# A nanobody against a HicB family protein

The target was a HicB family protein from Schleiferilactobacillus harbinensis.

Target sequence: MSDKFIAYPAIFHPTHDARDLYLVKFPDLLHTFTEGYGLADAYLMASDVLAEMNYNQKDLPEPSNPKTFKLENEDFTAVVSANLSAKKRQLRRHVRKNVTIPADLATWAEDADINLSAALAEALAAKHKKMKS

Starting nanobody, numbered sequentially along the chain: EVKLVESGGGLVQPGGSLRLSCAASGRIGRISYLGWYRQTPGKQRDLVAGILGEDMTDYGDSVKGRFTISRDNTKNTVYLQMNSLKPEDTAVYYCAAHLLRGGRYVNLDYWGQGTQVTVSS

Computed backbone of the complex, before any changes:
């Protein structure tokens, strides 16, 4: 009936570089880490990765007490929440496919921060719509 | 495409030490996380140690105080110093990398072939 929400503590590591980069990890959760540019972006990315990496897990570990974390200088903890049901609805029906594209386009797309998965999905959707009409 | 090459595995007596290396090579993107996982037959891969950025480390509970992860950021190489080895540390050890692009996370994309560590009493 209702959406499933989770909350886990995360460690935020400010790097103090010119881009104001933060590194974020969830000590309780395998493969759950990200980065953000500025504090606000880092918090948004943390919530997104929490949902993205864990929406399809049947058994999640108990959240740790963040007081037990060993923090380096300037690291801090925050409890981050996510709506797993919303992420599951958002990501439903995506599959991984291996593709090859021209090297110059790949380099350009990387430099321009193009989301290749989104671009491919849009292109396929357009072709599918054309063929049905 | 990134290729991960592990080395340093082998047979050692209990109480001994080994040093594993993992080098990332090939067509590398930006590597933000390198880590070591281990697996015994019939079980899931368990986190051994990981490093994010230059010095943000994490360790599995059973190896804390005995294993040390370190990273040579100029070479995209990670090392695992394993001391005070026990028979229960016997496993295949895998190196893994997680790439972040444009501030977005990606699933762990790359795994090495694994290196066997055997601690026999």
């Amino acid at each position: 009936m209702s959406d499933k929400f989770i909350a886990y503590p995360a460690i935020f590591h400010p790097t103090h570089d010119a881009r104001d980069l933060y590194l974020v990890k969830f000590p309780d959760l395998l493969h759950t880490f990200t980065e953000g540019y500025g504090l606000a972006d880092a918090y948004l990315m943390a919530s997104d990765v929490l949902a993205e990496m864990n929406y399809n897990q049947k058994d999640l570990p108990e959240p740790s007490n963040p007081k037990t974390f060993k923090l380096e200088n300037e690291d801090f903890t925050a409890v981050v929440s996510a709506n797993l049901s919303a992420k599951k609805r958002q990501l439903r029906r995506h599959v991984r496919k291996n593709v090859t594209i021209p090297a110059d386009l790949a380099t350009w797309a990387e430099d321009a921060d193009i989301n290749l998965s989104a671009a491919l999905a849009e292109a396929l959707a357009a072709k599918h719509k054309k063929m049905k009409s | 495409e990134v290729k991960l090459v592990e080395s340093g595995g082998g047979l050692v007596q209990p109480g001994g030490s080994l040093r594993l290396s993992c080098a990332a090579s090939g067509r590398i993107g930006r590597i933000s996380y390198l880590g070591w996982y281990r697996q015994t037959p019939g079980k899931q891969r368990d986190l051994v140690a990981g490093i994010l950025g230059e010095d943000m480390t994490d360790y599995g509970d059973s190896v804390k105080g005995r294993f040390t992860i370190s990273r040579d950021n100029t070479k995209n190489t990670v090392y695992l110093q394993m001391n005070s080895l026990k028979p229960e540390d016997t496993a295949v050890y895998y190196c893994a990398a997680h790439l972040l692009r444009g501030g977005r996370y990606v699933n762990l994309d790359y795994w090495g072939q694994g290196t066997q560590v055997t601690v026999s009493s």

All structures and outcomes were computed rather than measured, so every effect on binding is a prediction.

## CDR1 and CDR3 along the target's strands

Round 1 made two replacements, I31→T in CDR1 and R104→K in CDR3. By the model's reckoning, this variant was a far stronger binder than the starting nanobody, which could not be placed reliably on the target. Binder T31 lay against target L23 and E35 and hydrogen-bonded to E35, while the backbone of binder K104 bonded to target T34.

Threonine keeps the branched shape of isoleucine but carries a hydroxyl, which plausibly suited a site shared by a leucine and a carboxylate. The effects of the two replacements could not be separated. Both were kept, and this variant became the template for further changes.

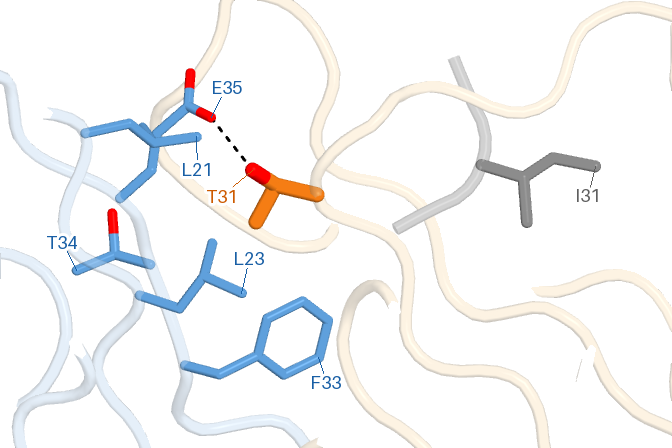
I31→T near target L23, F33 and E35, with the binders superimposed, the old side chain gray, the new one orange and target residues blue. Throughout, dashed lines are the polar contacts of just the one model drawn; the text counts only contacts that most of the models share.

Round 2 tried H98→D and G103→A in CDR3. Per the model, the pair probably impaired recognition of the target severely. In the template, binder H98 had rested on target H31 and F33, and binder G103 had grazed target T34 and E35. The variant had no dependable placement. Aspartate may have been a poor substitute for a ring beside two aromatic residues, or alanine may have restricted a loop that relied on glycine's flexibility. Neither was kept.

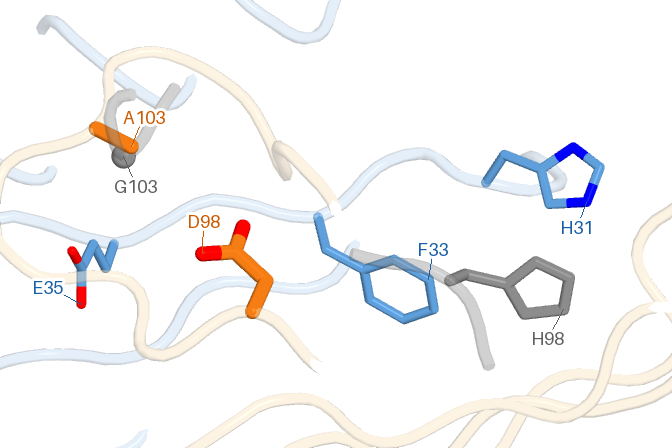
G103→A and H98→D with target H31, F33 and E35.

## The CDR2 patch and the acidic surface beside CDR3

Round 3 combined M56→F in CDR2 with K104→R and Y105→T in CDR3. With these replacements, predicted binding improved. Binder F56 covered the same target residues as methionine had, I11, H13, L23 and K25, and its flat, rigid ring may have fitted that strand surface better. Binder R104 kept the backbone bond to target T34 and added a hydrogen bond to the E35 backbone, packing against E35, Y37 and M45, and a salt bridge to D41.

Binder T105 lost tyrosine's hydrogen bond to target D48 but still met D48, V49 and E52 on the helix. Elsewhere, binder N107 gained contacts with target F33 and the H31 backbone, while binder R30 lost its salt bridge to target D17. All three replacements entered the template. The return of arginine suggested that lysine had not been essential to the earlier gain.

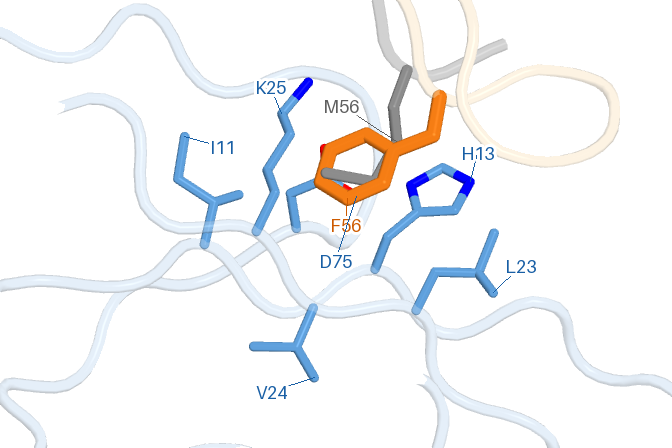
M56→F with target I11, H13, L23 and K25.

Round 4 introduced T31→Y and H98→M. Predicted affinity for the target after these replacements was reduced. Binder Y31 gave up the hydrogen bond to target E35, bonding instead to D17 and lying against L21 and L23. Binder M98 still touched target H31 and F33 but lacked the hydrogen bond that histidine had made to H31. A new contact between the binder's framework Y37 and target L30 apparently did not compensate. Either lost bond could have mattered, and the template stayed as it was.

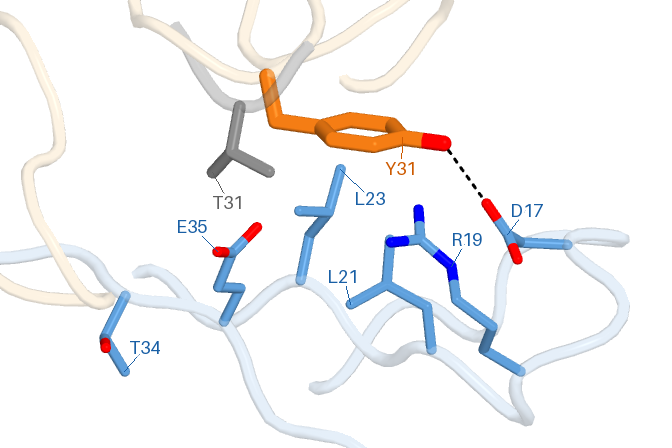
T31→Y with target D17, L21, L23 and E35.

Round 5 made T31→I, F56→M and R104→Y. Binding after these replacements was, as a prediction, greatly reduced, and no reliable complex emerged. Isoleucine lacked the hydroxyl that had bonded to target E35, methionine removed the ring from the patch around target I11, and tyrosine had no charge to offer target D41. Any of these could have contributed, and all three were dropped.

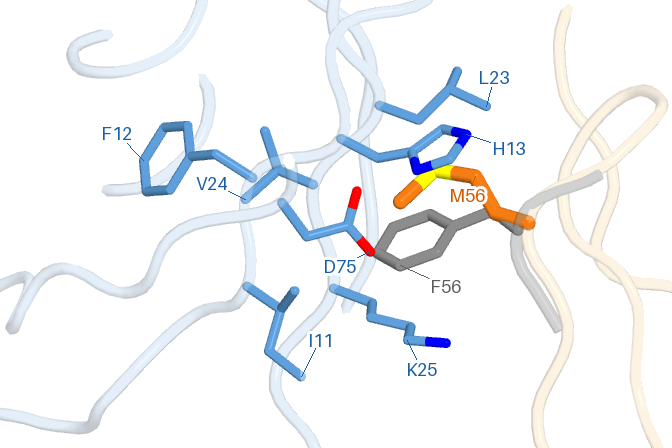
F56→M, overlaid on the template's pose, with target I11, H13, L23 and K25.

## Around target K25, H31 and F33

Round 6 concerned D58→E, L100→Y and D109→Y. Together they badly hurt predicted binding. Binder D58 had formed a salt bridge with target K25, binder L100 had lain across target F33, T34 and E35, and binder D109 had only brushed target H31. The variant could not be positioned with confidence, so its contacts were unknown. Glutamate's extra length might have misplaced the charge, or the tyrosines might have crowded the interface. None was carried forward.

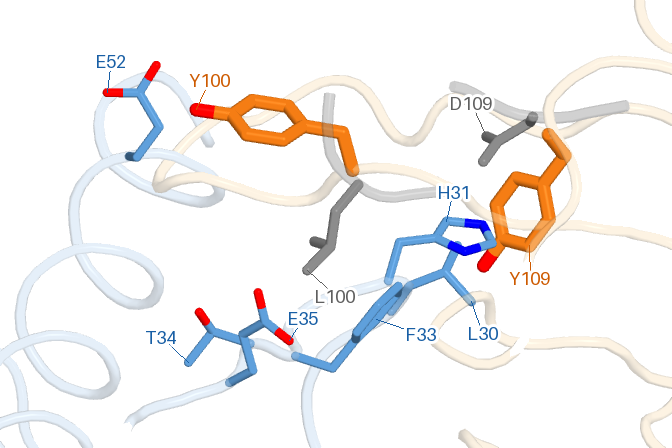
L100→Y and D109→Y, overlaid on the template's pose, with target H31, F33, T34 and E35.

Round 7 tried T57→Y in CDR2 and D109→E in CDR3. By the model's reckoning, this variant bound more strongly than the template. Binder position 57 hydrogen-bonded to target K25 through its backbone both before and after, and binder position 109 remained at the fringe of target H31. Elsewhere, binder R30 regained its salt bridge to target D17, and binder T105 lost touch with target V49. The restored bridge may have helped, but contacts at the replaced positions did not explain the gain. Both replacements joined the template.

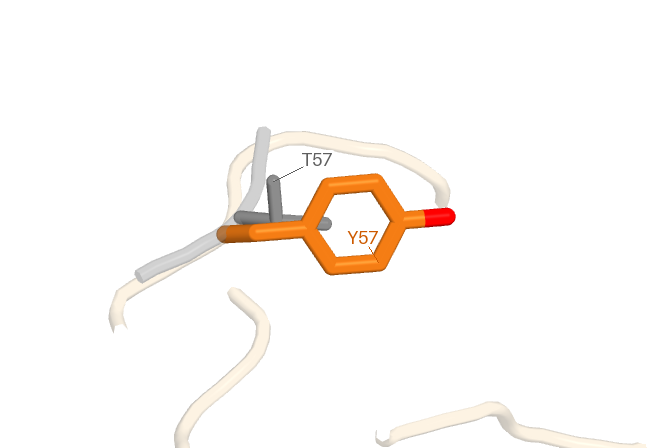
T57→Y, with no target residue near enough to be drawn.

Round 8 made H98→N and L100→R. Per the model, these probably weakened recognition by a wide margin. Binder N98 preserved histidine's contacts with target H31 and F33, including the hydrogen bond. Binder R100 bonded to the backbone of target F33 and still lay against F33 and T34, but lost leucine's contact with E35.

Binder R104 also lost its hydrogen bonds to target T34 and E35, and the bridge from binder R30 to target D17 disappeared. A long, charged side chain in place of leucine may have disturbed how CDR3 met the strand, although asparagine could have shared the blame. The template was retained.

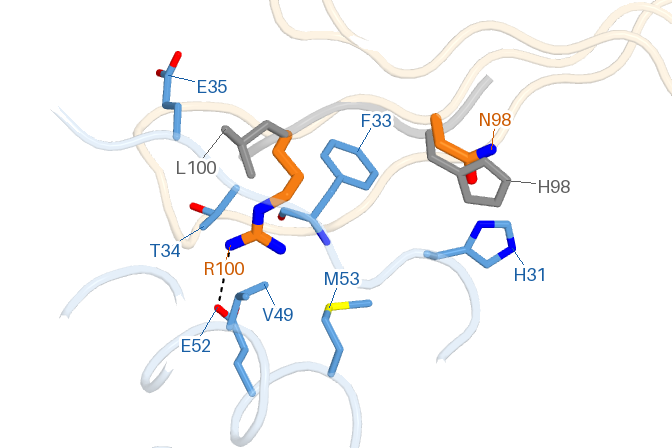
L100→R and H98→N with target H31, F33, T34 and E35.

Round 9 brought in S32→E, L52→P and Y57→F. With these, modelled binding weakened sharply, and the nanobody had no trustworthy position on the target. Binder S32 had skimmed target F33, binder L52 had packed against target L23 and F33, and the backbone of binder Y57 had bonded to target K25. Phenylalanine could in principle have kept that bond. Likelier causes were proline distorting CDR2 or glutamate putting a charge beside an aromatic ring, though neither was tested alone. All three were discarded.

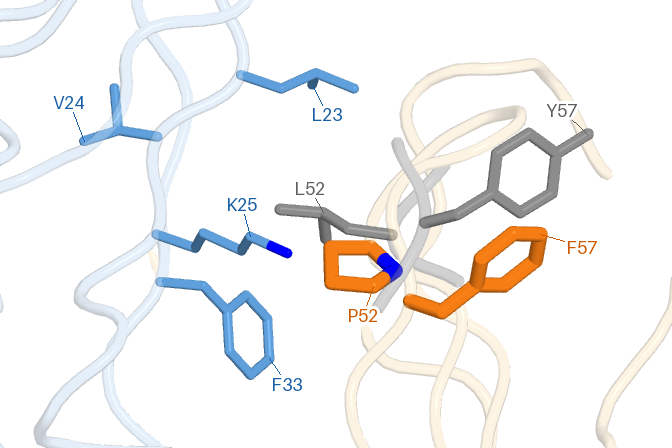
L52→P and Y57→F with target L23, V24, K25 and F33.

## The target helix and the neighbouring strands

Round 10 paired T31→R with V106→L. Computed affinity after these replacements was much reduced. Binder R31 formed a salt bridge with target E35, bonded to Y37 and touched L21, but gave up threonine's packing against target L23 and F33. Binder L106 met target M53, whereas valine had met E52.

The nanobody shifted as a whole. Binder F56 reached target V24, but binder R104 lost its contacts with target E35, and binder T105 left target D48. The larger side chains seemed to gain their new contacts at the expense of the overall fit, and neither was kept.

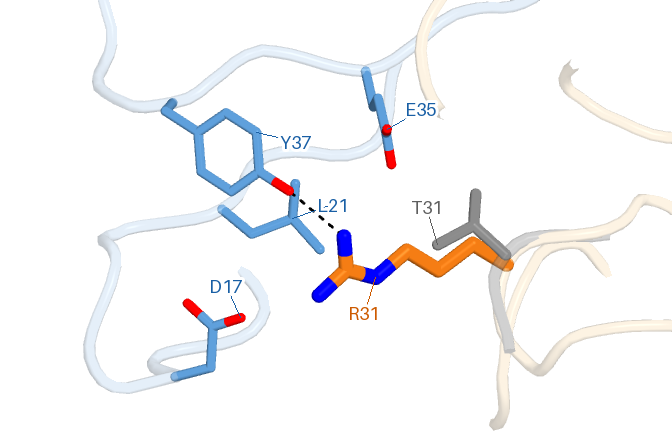
T31→R, with the binders superimposed, beside target D17, L21, E35 and Y37.

Round 11 tried F56→M and T105→S. Binding after this pair was, in the model's estimate, reduced. Binder M56 touched the same four target residues as phenylalanine, yet target K25 lost both its bond to the backbone of binder Y57 and its packing with binder D58. Binder S105 hydrogen-bonded to target D48 but gave up threonine's packing against D48 and E52. The ring may have helped seat CDR2, and threonine's methyl group may have helped fill the space against the helix. The template did not change.

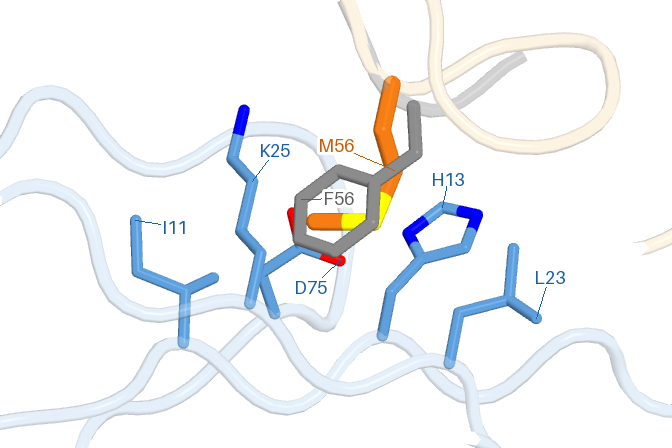
F56→M with target I11, H13, L23, K25 and D75.

Round 12 turned to R30→Q and N107→F. The pair hurt predicted binding. Neutral glutamine at binder position 30 made no lasting contact in place of the salt bridge to target D17. Binder F107 lay against target F33 and M53 but lost asparagine's hydrogen bond to the H31 backbone. Nearby, binder T105 regained target V49, while binder V106 left target E52. Added hydrophobic contact apparently did not repay the loss of two polar links, and both replacements were dropped.

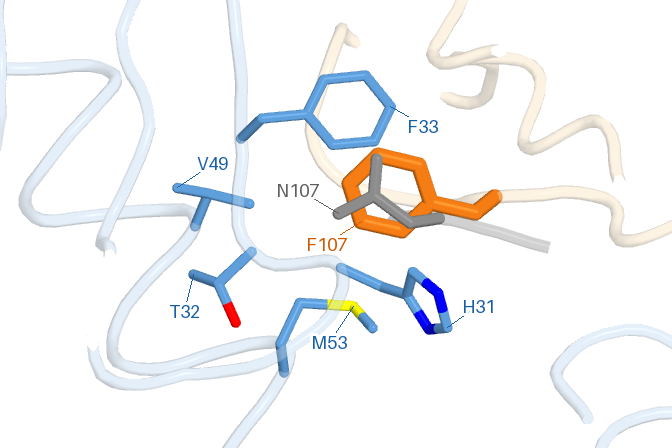
N107→F with target H31, F33, V49 and M53.

## Across the sheet from target H13 to E35

Round 13 made Y33→V in CDR1 and D55→L in CDR2. By the model's reckoning, this was a far weaker binder than the template. Binder V33 still touched target F33, though with a smaller side chain. Binder L55 exchanged aspartate's hydrogen bond to target H13 for packing against H13 and L23.

The nanobody moved, bringing its L47, L52 and F56 against target H31, T34 and V24, respectively. Its R30, T31 and F56 lost, in turn, the bridge to target D17, the bond to E35 and the contact with I11. The tyrosine ring or the aspartate's bond may therefore have helped set the orientation. Neither replacement was kept.

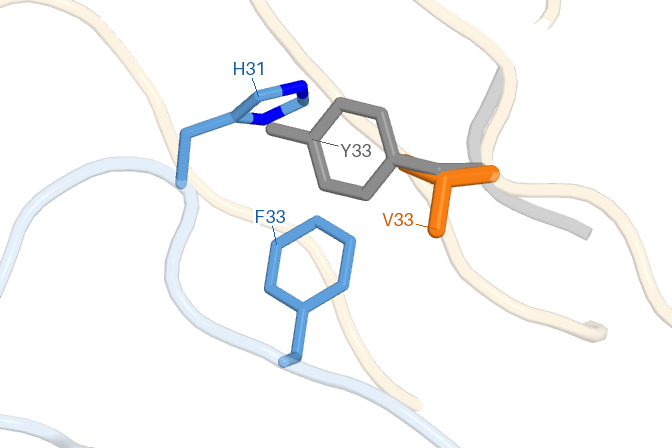
Y33→V, with the binders superimposed, beside target H31 and F33.

Round 14 combined G53→K, F56→D and R104→P. Per the model, these probably did great harm to recognition, leaving no credible binding arrangement. Binder G53 had sat just within reach of target L23, where lysine may have lacked room. Aspartate at binder position 56 offered a charge to a patch containing hydrophobic target I11 and L23. Proline at binder position 104 had neither arginine's charge for target D41 nor a backbone NH to offer the strand at target T34. Each was a plausible cause, and none was retained.

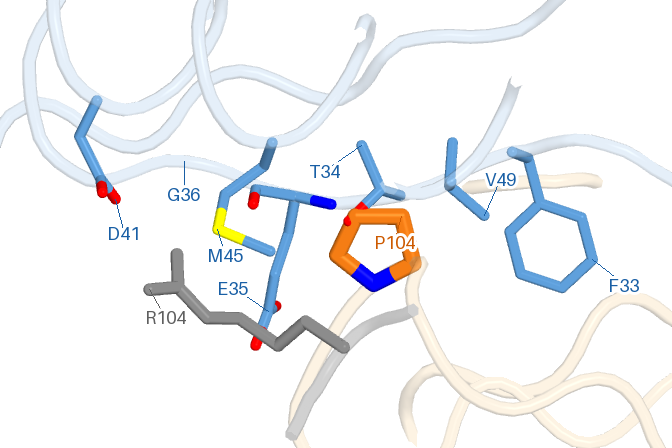
R104→P, overlaid on the template's pose, with target T34, E35, D41 and M45.

Round 15 made F56→M, H98→D and T105→S. With these, predicted binding weakened greatly. The nanobody shifted, although its M56 kept phenylalanine's four target partners. Binder D98 still bonded to target H31 but no longer touched F33. Binder S105 left target D48 and E52 to bond with and lie against H31 and F33. Binder L100 lost target T34 and E35, and binder R104 lost its backbone bond to T34.

Only H98→D distinguished this variant from the milder loss in round 11, which suggested that the histidine helped hold CDR3 in register. The template was kept.

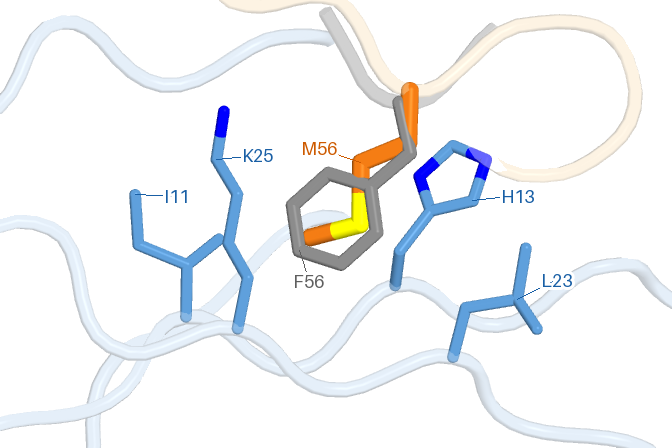
F56→M, with the binders superimposed, beside target I11, H13, L23 and K25.

Round 16 paired F56→M with R104→Y. Expected affinity after these replacements was far lower. Binder M56 again covered the same patch as phenylalanine. Binder Y104 only grazed target E52, losing arginine's hydrogen bonds to target T34 and E35, its packing on E35 and M45, and its bridge to D41. Binder N107 also lost contact with target F33. Since F56→M had accompanied a smaller loss in round 11, removing arginine seemed the larger cause, though it was not isolated. Neither replacement was adopted.

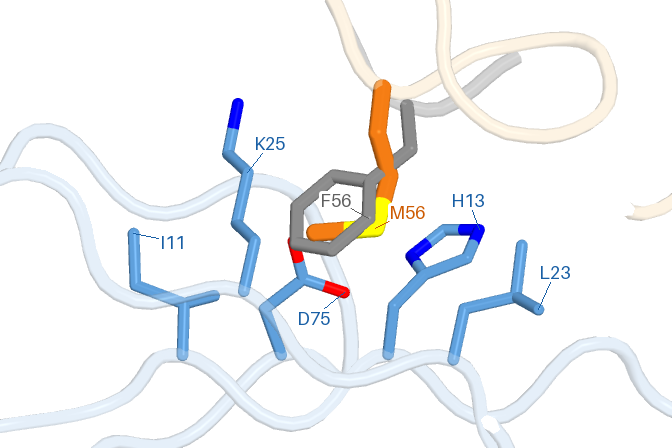
F56→M beside target I11, H13, L23, K25 and D75.

## The whole interface

The best design was the template from round 7, which differed from the start by I31→T, M56→F, T57→Y, Y105→T and D109→E. It had a confidently modelled interface and was predicted to bind far better than the starting nanobody.

Final sequence: EVKLVESGGGLVQPGGSLRLSCAASGRIGRTSYLGWYRQTPGKQRDLVAGILGEDFYDYGDSVKGRFTISRDNTKNTVYLQMNSLKPEDTAVYYCAAHLLRGGRTVNLEYWGQGTQVTVSS

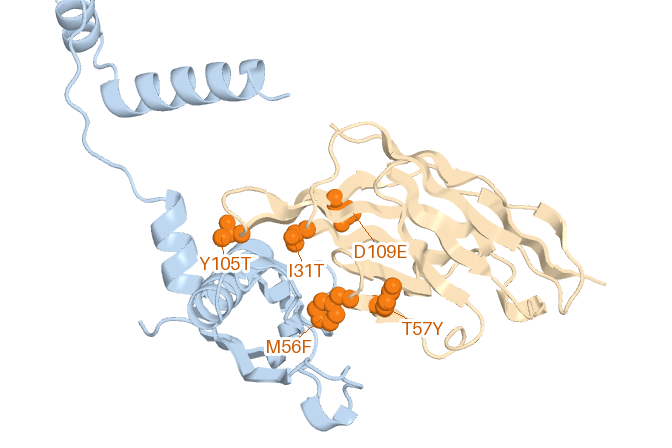
The final complex, with the target pale blue, the binder pale orange and side chains that differ from the start shown as orange spheres.

In CDR1, the predictions favored a small hydroxyl-bearing residue at binder position 31, between target L23 and E35, and a positive charge at position 30 for target D17. In CDR2, they favored an aromatic ring at position 56 over target I11, H13, L23 and K25, with binder D55 bonding to target H13 and binder D58 pairing with target K25. Binder Y33 and L52 supplied aromatic and hydrophobic cover for target F33.

In CDR3, they favored histidine at position 98 against target H31 and F33, leucine at 100 along the strand, and arginine at 104 to link that strand with target D41. Compact binder T105 and V106 suited the helix, and binder N107 supplied a bond to the target's backbone. Binder Y57 and E109 were favored together, without a clear side-chain role.

Most of these preferences were inferred from grouped replacements. The predictions argued against long or bulky residues at binder position 31, aspartate at 56 or 98, proline at 52 or 104, and tyrosine at 104. They also disfavored gaining new contacts at the cost of the hydrogen bonds to target T34 and E35.